The surface this binder covered was mostly one face of a helix, together with the loop that follows it and some neighbouring strand. It belongs to the UPF0102 protein ACIAD1132, and the binder was a nanobody of 116 residues. Every structure and every change in binding described here was computed, and none was measured.

The target sequence: MPDMKPVQDIHAHHLGKWAENQALNILQANGFKLVIRNFHSRVGEIDLIVAKADELIFVEVKARTLGSYAAANEVLLVSQQRKIIKTAQYFLNRYPDYQQFYCRFDVICFDFPHKIAKTVQQDFSKLRYDQQWIENAFTL

The starting nanobody: EVQLVESGGGQVETGGSLRLSCQASGSVSSIIPMAWFRQRPGKEREFVATINSGSGSTTYGSSVKGRFTISRDNAKSTVYLQMNSLKPEDTAVYYCYANMKRTVSWGQGTQVTVSS

Residues are numbered sequentially along each chain, without an antibody numbering scheme. At the start, the binder's Pro33, Ala35, Thr50 and Tyr97 surrounded target Ala29, while Phe37, Tyr97 and Trp106 met target Asn25. The binder's CDR3 loop also reached target Asp130 and Gln131. At each step, a script changed the best design so far, which we'll call the template.

## Step 1: T59L/T103R

We began with two binder threonines. Thr59, in CDR2, rested against target Gly31, and Thr103, in CDR3, made a backbone hydrogen bond to target Gln131. The predicted verdict on T59L/T103R was a loss, so the template stayed.

Leu59 reached both Gly31 and Lys33 of the target, but Arg103 only brushed the stretch from Arg128 to Gln131. The missing hydrogen bond may have mattered, though we can't divide the blame between the two changes.

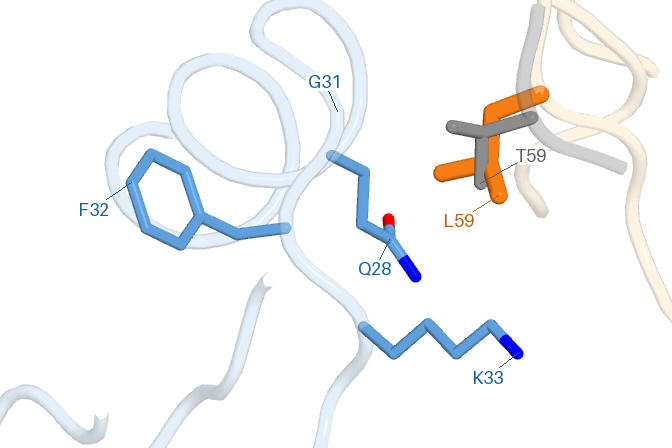
T59L near target Gln28, Gly31, Phe32 and Lys33, with the old side chain gray, the new one orange and the target's residues blue. These views use one predicted model apiece and draw its polar contacts as dashes; the text follows the consensus of the predictions, so the two can differ.

## Step 2: T59H

Here the binder's Thr59, lying against target Gly31, became histidine on its own. T59H was predicted to reduce affinity and was dropped.

Histidine kept the Gly31 contact, but binder Thr103 lost its hydrogen bond to target Gln131. Perhaps the bulkier ring shifted the binder a little.

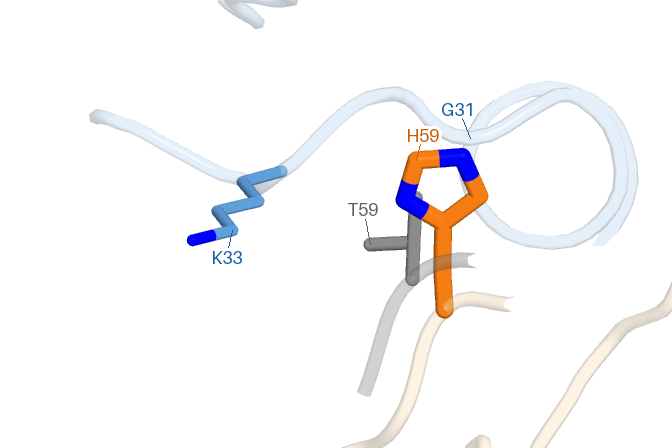
T59H with target Gly31 and Lys33.

## Step 3: V104A

Binder Val104, in CDR3, only grazed target Ile26, Tyr129 and Gln131. Given V104A, the model expected improved binding, and this became the template.

Alanine kept just a faint contact with Gln131. The contacts don't explain the gain, although a smaller side chain might have let the loop settle more easily.

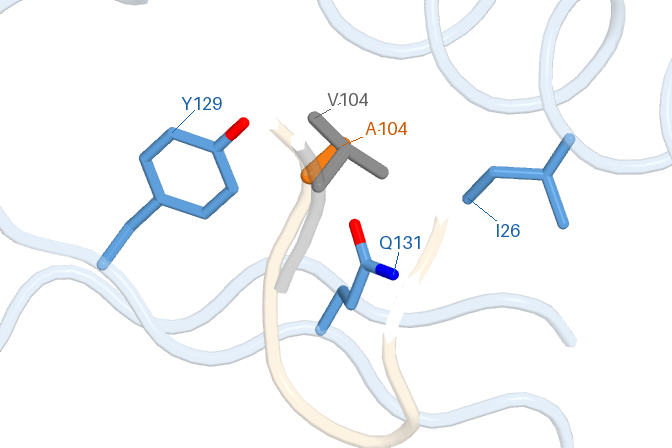
V104A with target Ile26, Tyr129 and Gln131.

## Step 4: A35W/Y97I

Both binder positions faced the target helix: Ala35 in CDR1 touched Ala29, and Tyr97 in CDR3 touched Asn25 and Ala29. For A35W/Y97I, the computed verdict was a large loss, and we kept the template.

The model could no longer place the binder reliably. Tryptophan may have overfilled an alanine-sized space, isoleucine may have been a poor substitute for a flat ring, or both.

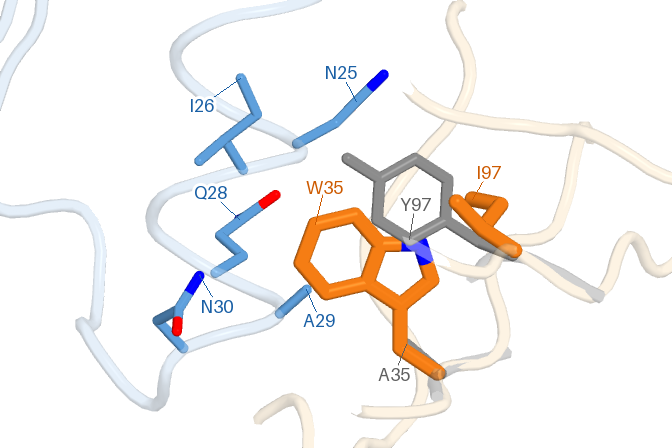
A35W/Y97I laid onto the earlier design's pose, with target Asn25, Ile26, Gln28, Ala29 and Asn30.

## Step 5: N99Q

Asn99, in the binder's CDR3, sat at the fringe of target Ile26, Asn30 and Gln131. N99Q came out as affinity-enhancing in the prediction and was carried forward.

Gln99 now packed against Ile26, and binder Tyr97 gained a hydrogen bond to target Gln22. Glutamine offers the same amide on an arm one carbon longer, and that reach probably closed a gap.

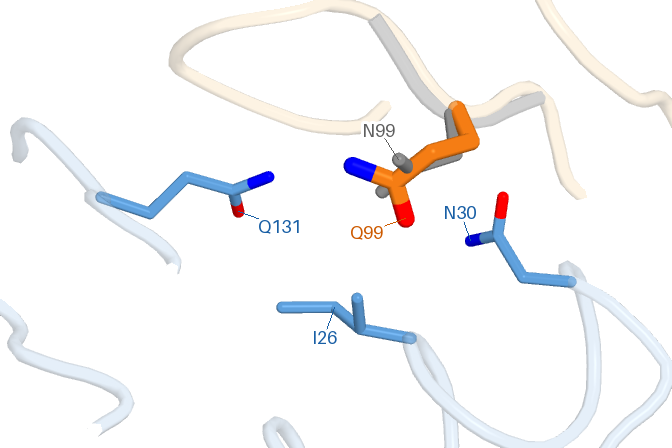
N99Q with target Ile26, Asn30 and Gln131.

## Step 6: Y97E

Binder Tyr97 now bonded to target Gln22 while lying across Asn25 and Ala29. Given Y97E, the model expected greatly diminished binding, so the tyrosine stayed.

The binder adopted a different pose, with Glu97 hydrogen-bonded to the target's Tyr102 and Thr139. Burying a carboxylate is costly, and the original helix face presumably offered too little in return.

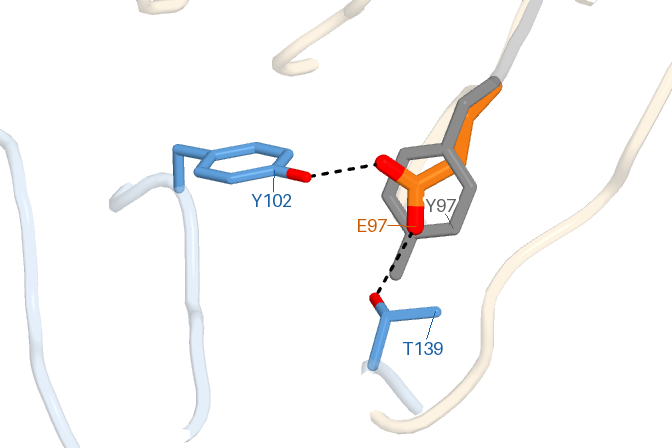
Y97E with target Tyr102 and Thr139, the old binder laid onto the new pose.

## Step 7: R102N

The binder's Arg102, in CDR3, packed against target Asp130 and formed a salt bridge with it, while its backbone bonded to that of Gln131. The predicted verdict on R102N was a loss, and it was set aside.

Asparagine preserved the backbone bond, and binder Gln99 gained a hydrogen bond to target Asn30. But the Asp130 contacts were gone, which suggests that arginine's length and charge had been useful.

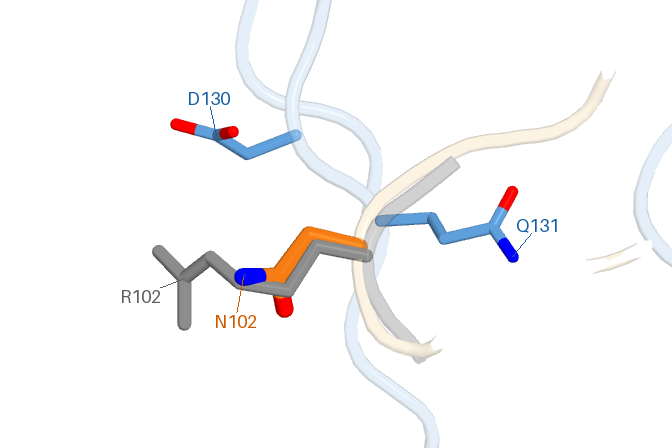
R102N with target Asp130 and Gln131.

## Step 8: M100F/K101A

Next came two CDR3 neighbours. Binder Met100 made a backbone hydrogen bond to target Gln131, which Lys101 only skimmed. M100F/K101A was predicted to be strongly affinity-reducing, and the template stood.

Both new residues made only marginal contact with Gln131. Binder Gln99 gained a bond to target Asn30, but Pro33 lost target Ala29, and Tyr97 lost its bond to target Gln22. Such scattered effects suggest a rearranged loop, though either change could have been responsible.

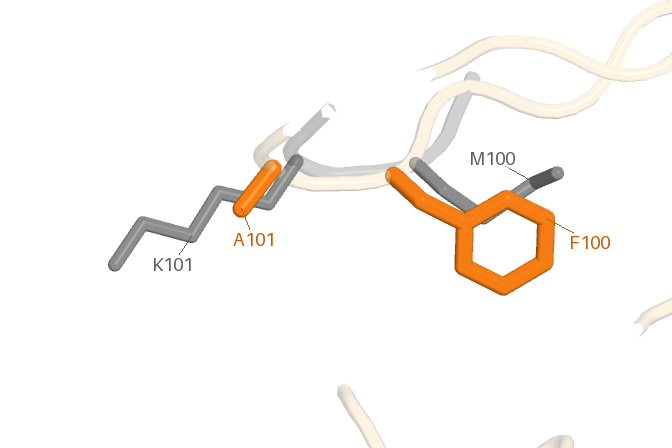
M100F/K101A, with no target residue close enough to be drawn.

## Step 9: T103Y

In this template, binder Thr103 had only glancing contact with target Tyr129 and Gln131. Given T103Y, the model expected essentially unaltered binding, so we kept threonine.

Tyrosine brushed the same two residues. Apparently there was room for a ring, but little for it to grip.

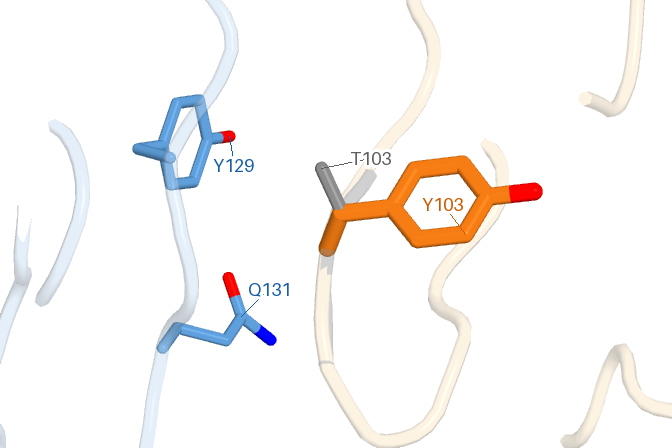
T103Y with target Tyr129 and Gln131.

## Step 10: T50N/Y97W

Binder Thr50, in CDR2, touched target Ala29 and hydrogen-bonded to its backbone, while Tyr97 contacted target Gln22, Asn25 and Ala29. The computed verdict on T50N/Y97W was a heavy loss, and neither change was kept.

No dependable pose emerged. Tryptophan's double ring might have crowded the helix, but this step alone couldn't separate its effect from asparagine's.

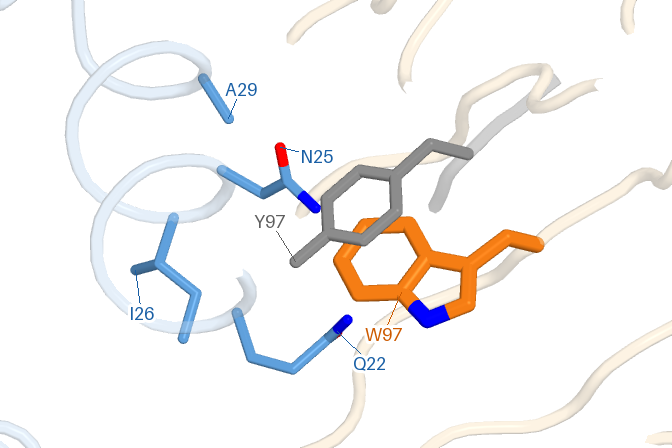
Y97W with target Gln22, Asn25, Ile26 and Ala29.

## Step 11: R102P

We returned to binder Arg102, with its salt bridge to target Asp130 and its backbone bond to Gln131. R102P was predicted to reduce affinity severely and was discarded.

Again, the binder's position was uncertain. Proline removes the charge, as asparagine did, but it also lacks a backbone NH and constrains the chain. That could explain why it fared so much worse.

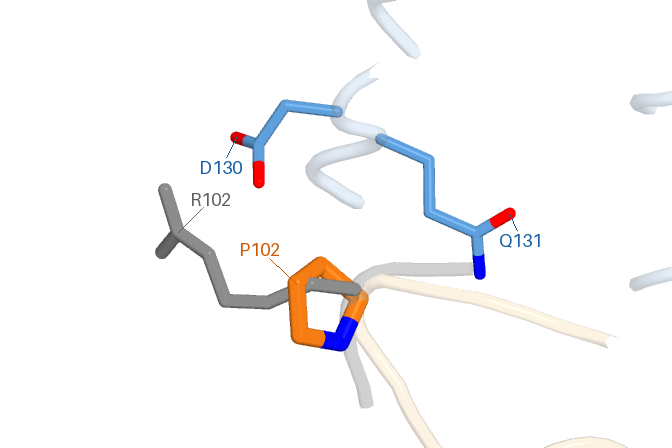
R102P laid onto the earlier design's pose, with target Asp130 and Gln131.

## Step 12: S53M/Y97F

Binder Ser53, in CDR2, had no consistent contact with the target, whereas Tyr97 still bonded to Gln22 and covered Asn25 and Ala29. Given S53M/Y97F, the model expected improved binding, and we had a new template.

Met53 made no consistent contact either. Phe97 gave up the hydroxyl bond but added target Ile26 to its packing. Meanwhile, binder Trp106 bonded to target Gln22, and Gln99 to target Asn30. A snugger ring is a plausible explanation, but neither change was tested alone.

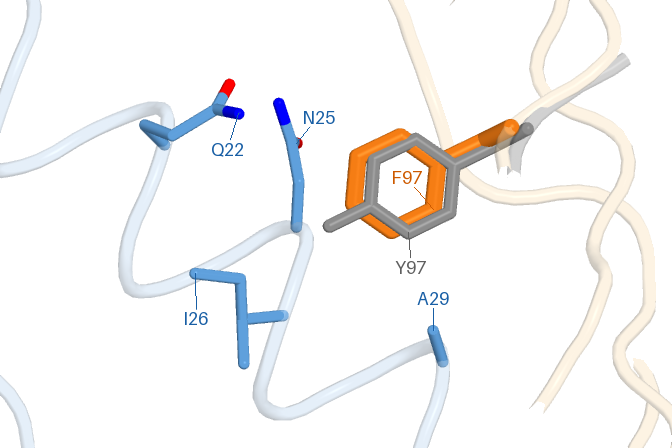
Y97F with target Gln22, Asn25, Ile26 and Ala29.

## Step 13: T50N

This time binder Thr50, which touched target Ala29 and bonded to its backbone, changed by itself. The predicted verdict on T50N was neutral, leaving the template in place.

Asparagine reproduced both interactions, as another small hydrogen-bond donor reasonably might. This points to Y97W as the likelier trouble in step 10, although the template had changed since then.

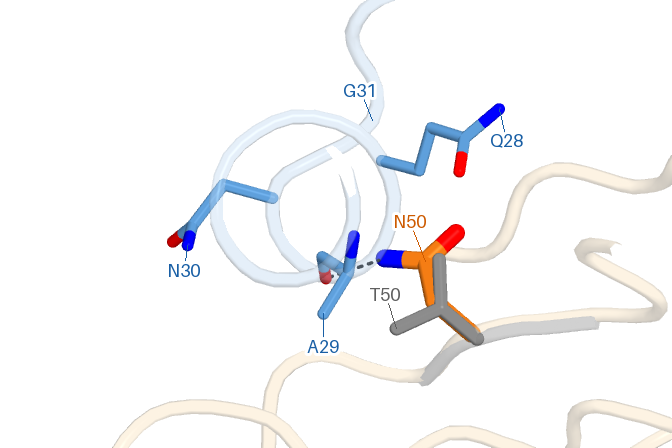
T50N with target Gln28, Ala29, Asn30 and Gly31.

## Step 14: T103S

In the current template, binder Thr103 again had a backbone hydrogen bond to target Gln131. T103S was computed to be affinity-neutral and wasn't adopted.

Serine kept that bond, suggesting that threonine's methyl group mattered little. Binder Arg102 gained contact with target Gln132, while Met100 lost its bond to Gln131, perhaps an even trade.

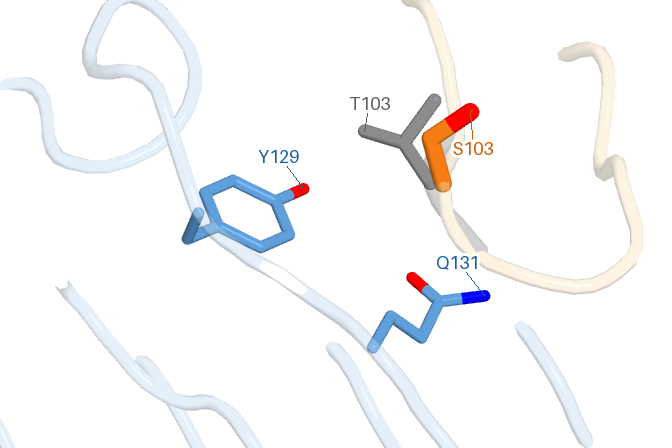
T103S with target Tyr129 and Gln131.

## Step 15: T50S/T59D

In the binder's CDR2, Thr50 held target Ala29 through packing and a hydrogen bond, and Thr59 leaned on target Gly31. Given T50S/T59D, the model expected binding to stay about the same, so the template stayed too.

Both new residues preserved those contacts, and Asp59 added a salt bridge to target Lys33. An exposed charge pair competes with water and may bring little, or the two changes may have offset each other.

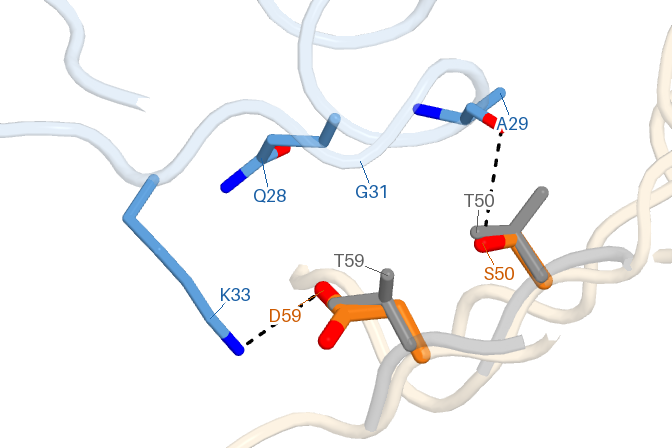
T50S/T59D with target Gln28, Ala29, Gly31 and Lys33.

## What this target wants

The best design came from step 12 and carried S53M, Y97F, N99Q and V104A. It had a confidently modelled interface and was predicted to bind far better than the starting nanobody.

The final sequence: EVQLVESGGGQVETGGSLRLSCQASGSVSSIIPMAWFRQRPGKEREFVATINMGSGSTTYGSSVKGRFTISRDNAKSTVYLQMNSLKPEDTAVYYCFAQMKRTASWGQGTQVTVSS

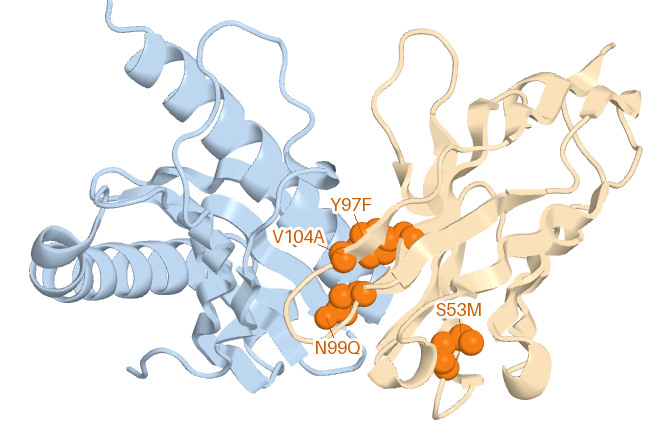
The whole final complex, with the target pale blue, the binder pale orange and the side chains that differ from the start as orange spheres.

The predictions favored a close fit around the target helix. Binder Pro33 and Ala35 met target Ala29, Phe37 and Trp106 met Asn25, and Phe47 met Gln28. Binder position 97 appeared to need a single aromatic ring, with phenylalanine in the best design. At 99, glutamine had the reach for target Ile26 and Asn30. Position 50 accepted small polar side chains that could bond to the backbone of target Ala29.

Beside the helix, the predictions favored arginine at binder position 102, paired with target Asp130, and a CDR3 backbone able to bond to target Gln131. Alanine was preferred to valine at 104, while 103 tolerated serine or tyrosine. Threonine was sufficient at 59, and neither variant with a bulkier residue there did as well.

They argued most strongly against glutamate at 97, proline at 102, and the pairs A35W/Y97I, T50N/Y97W and M100F/K101A. On this surface, the model favored modest adjustments that preserved both the helix packing and the CDR3 backbone bonds.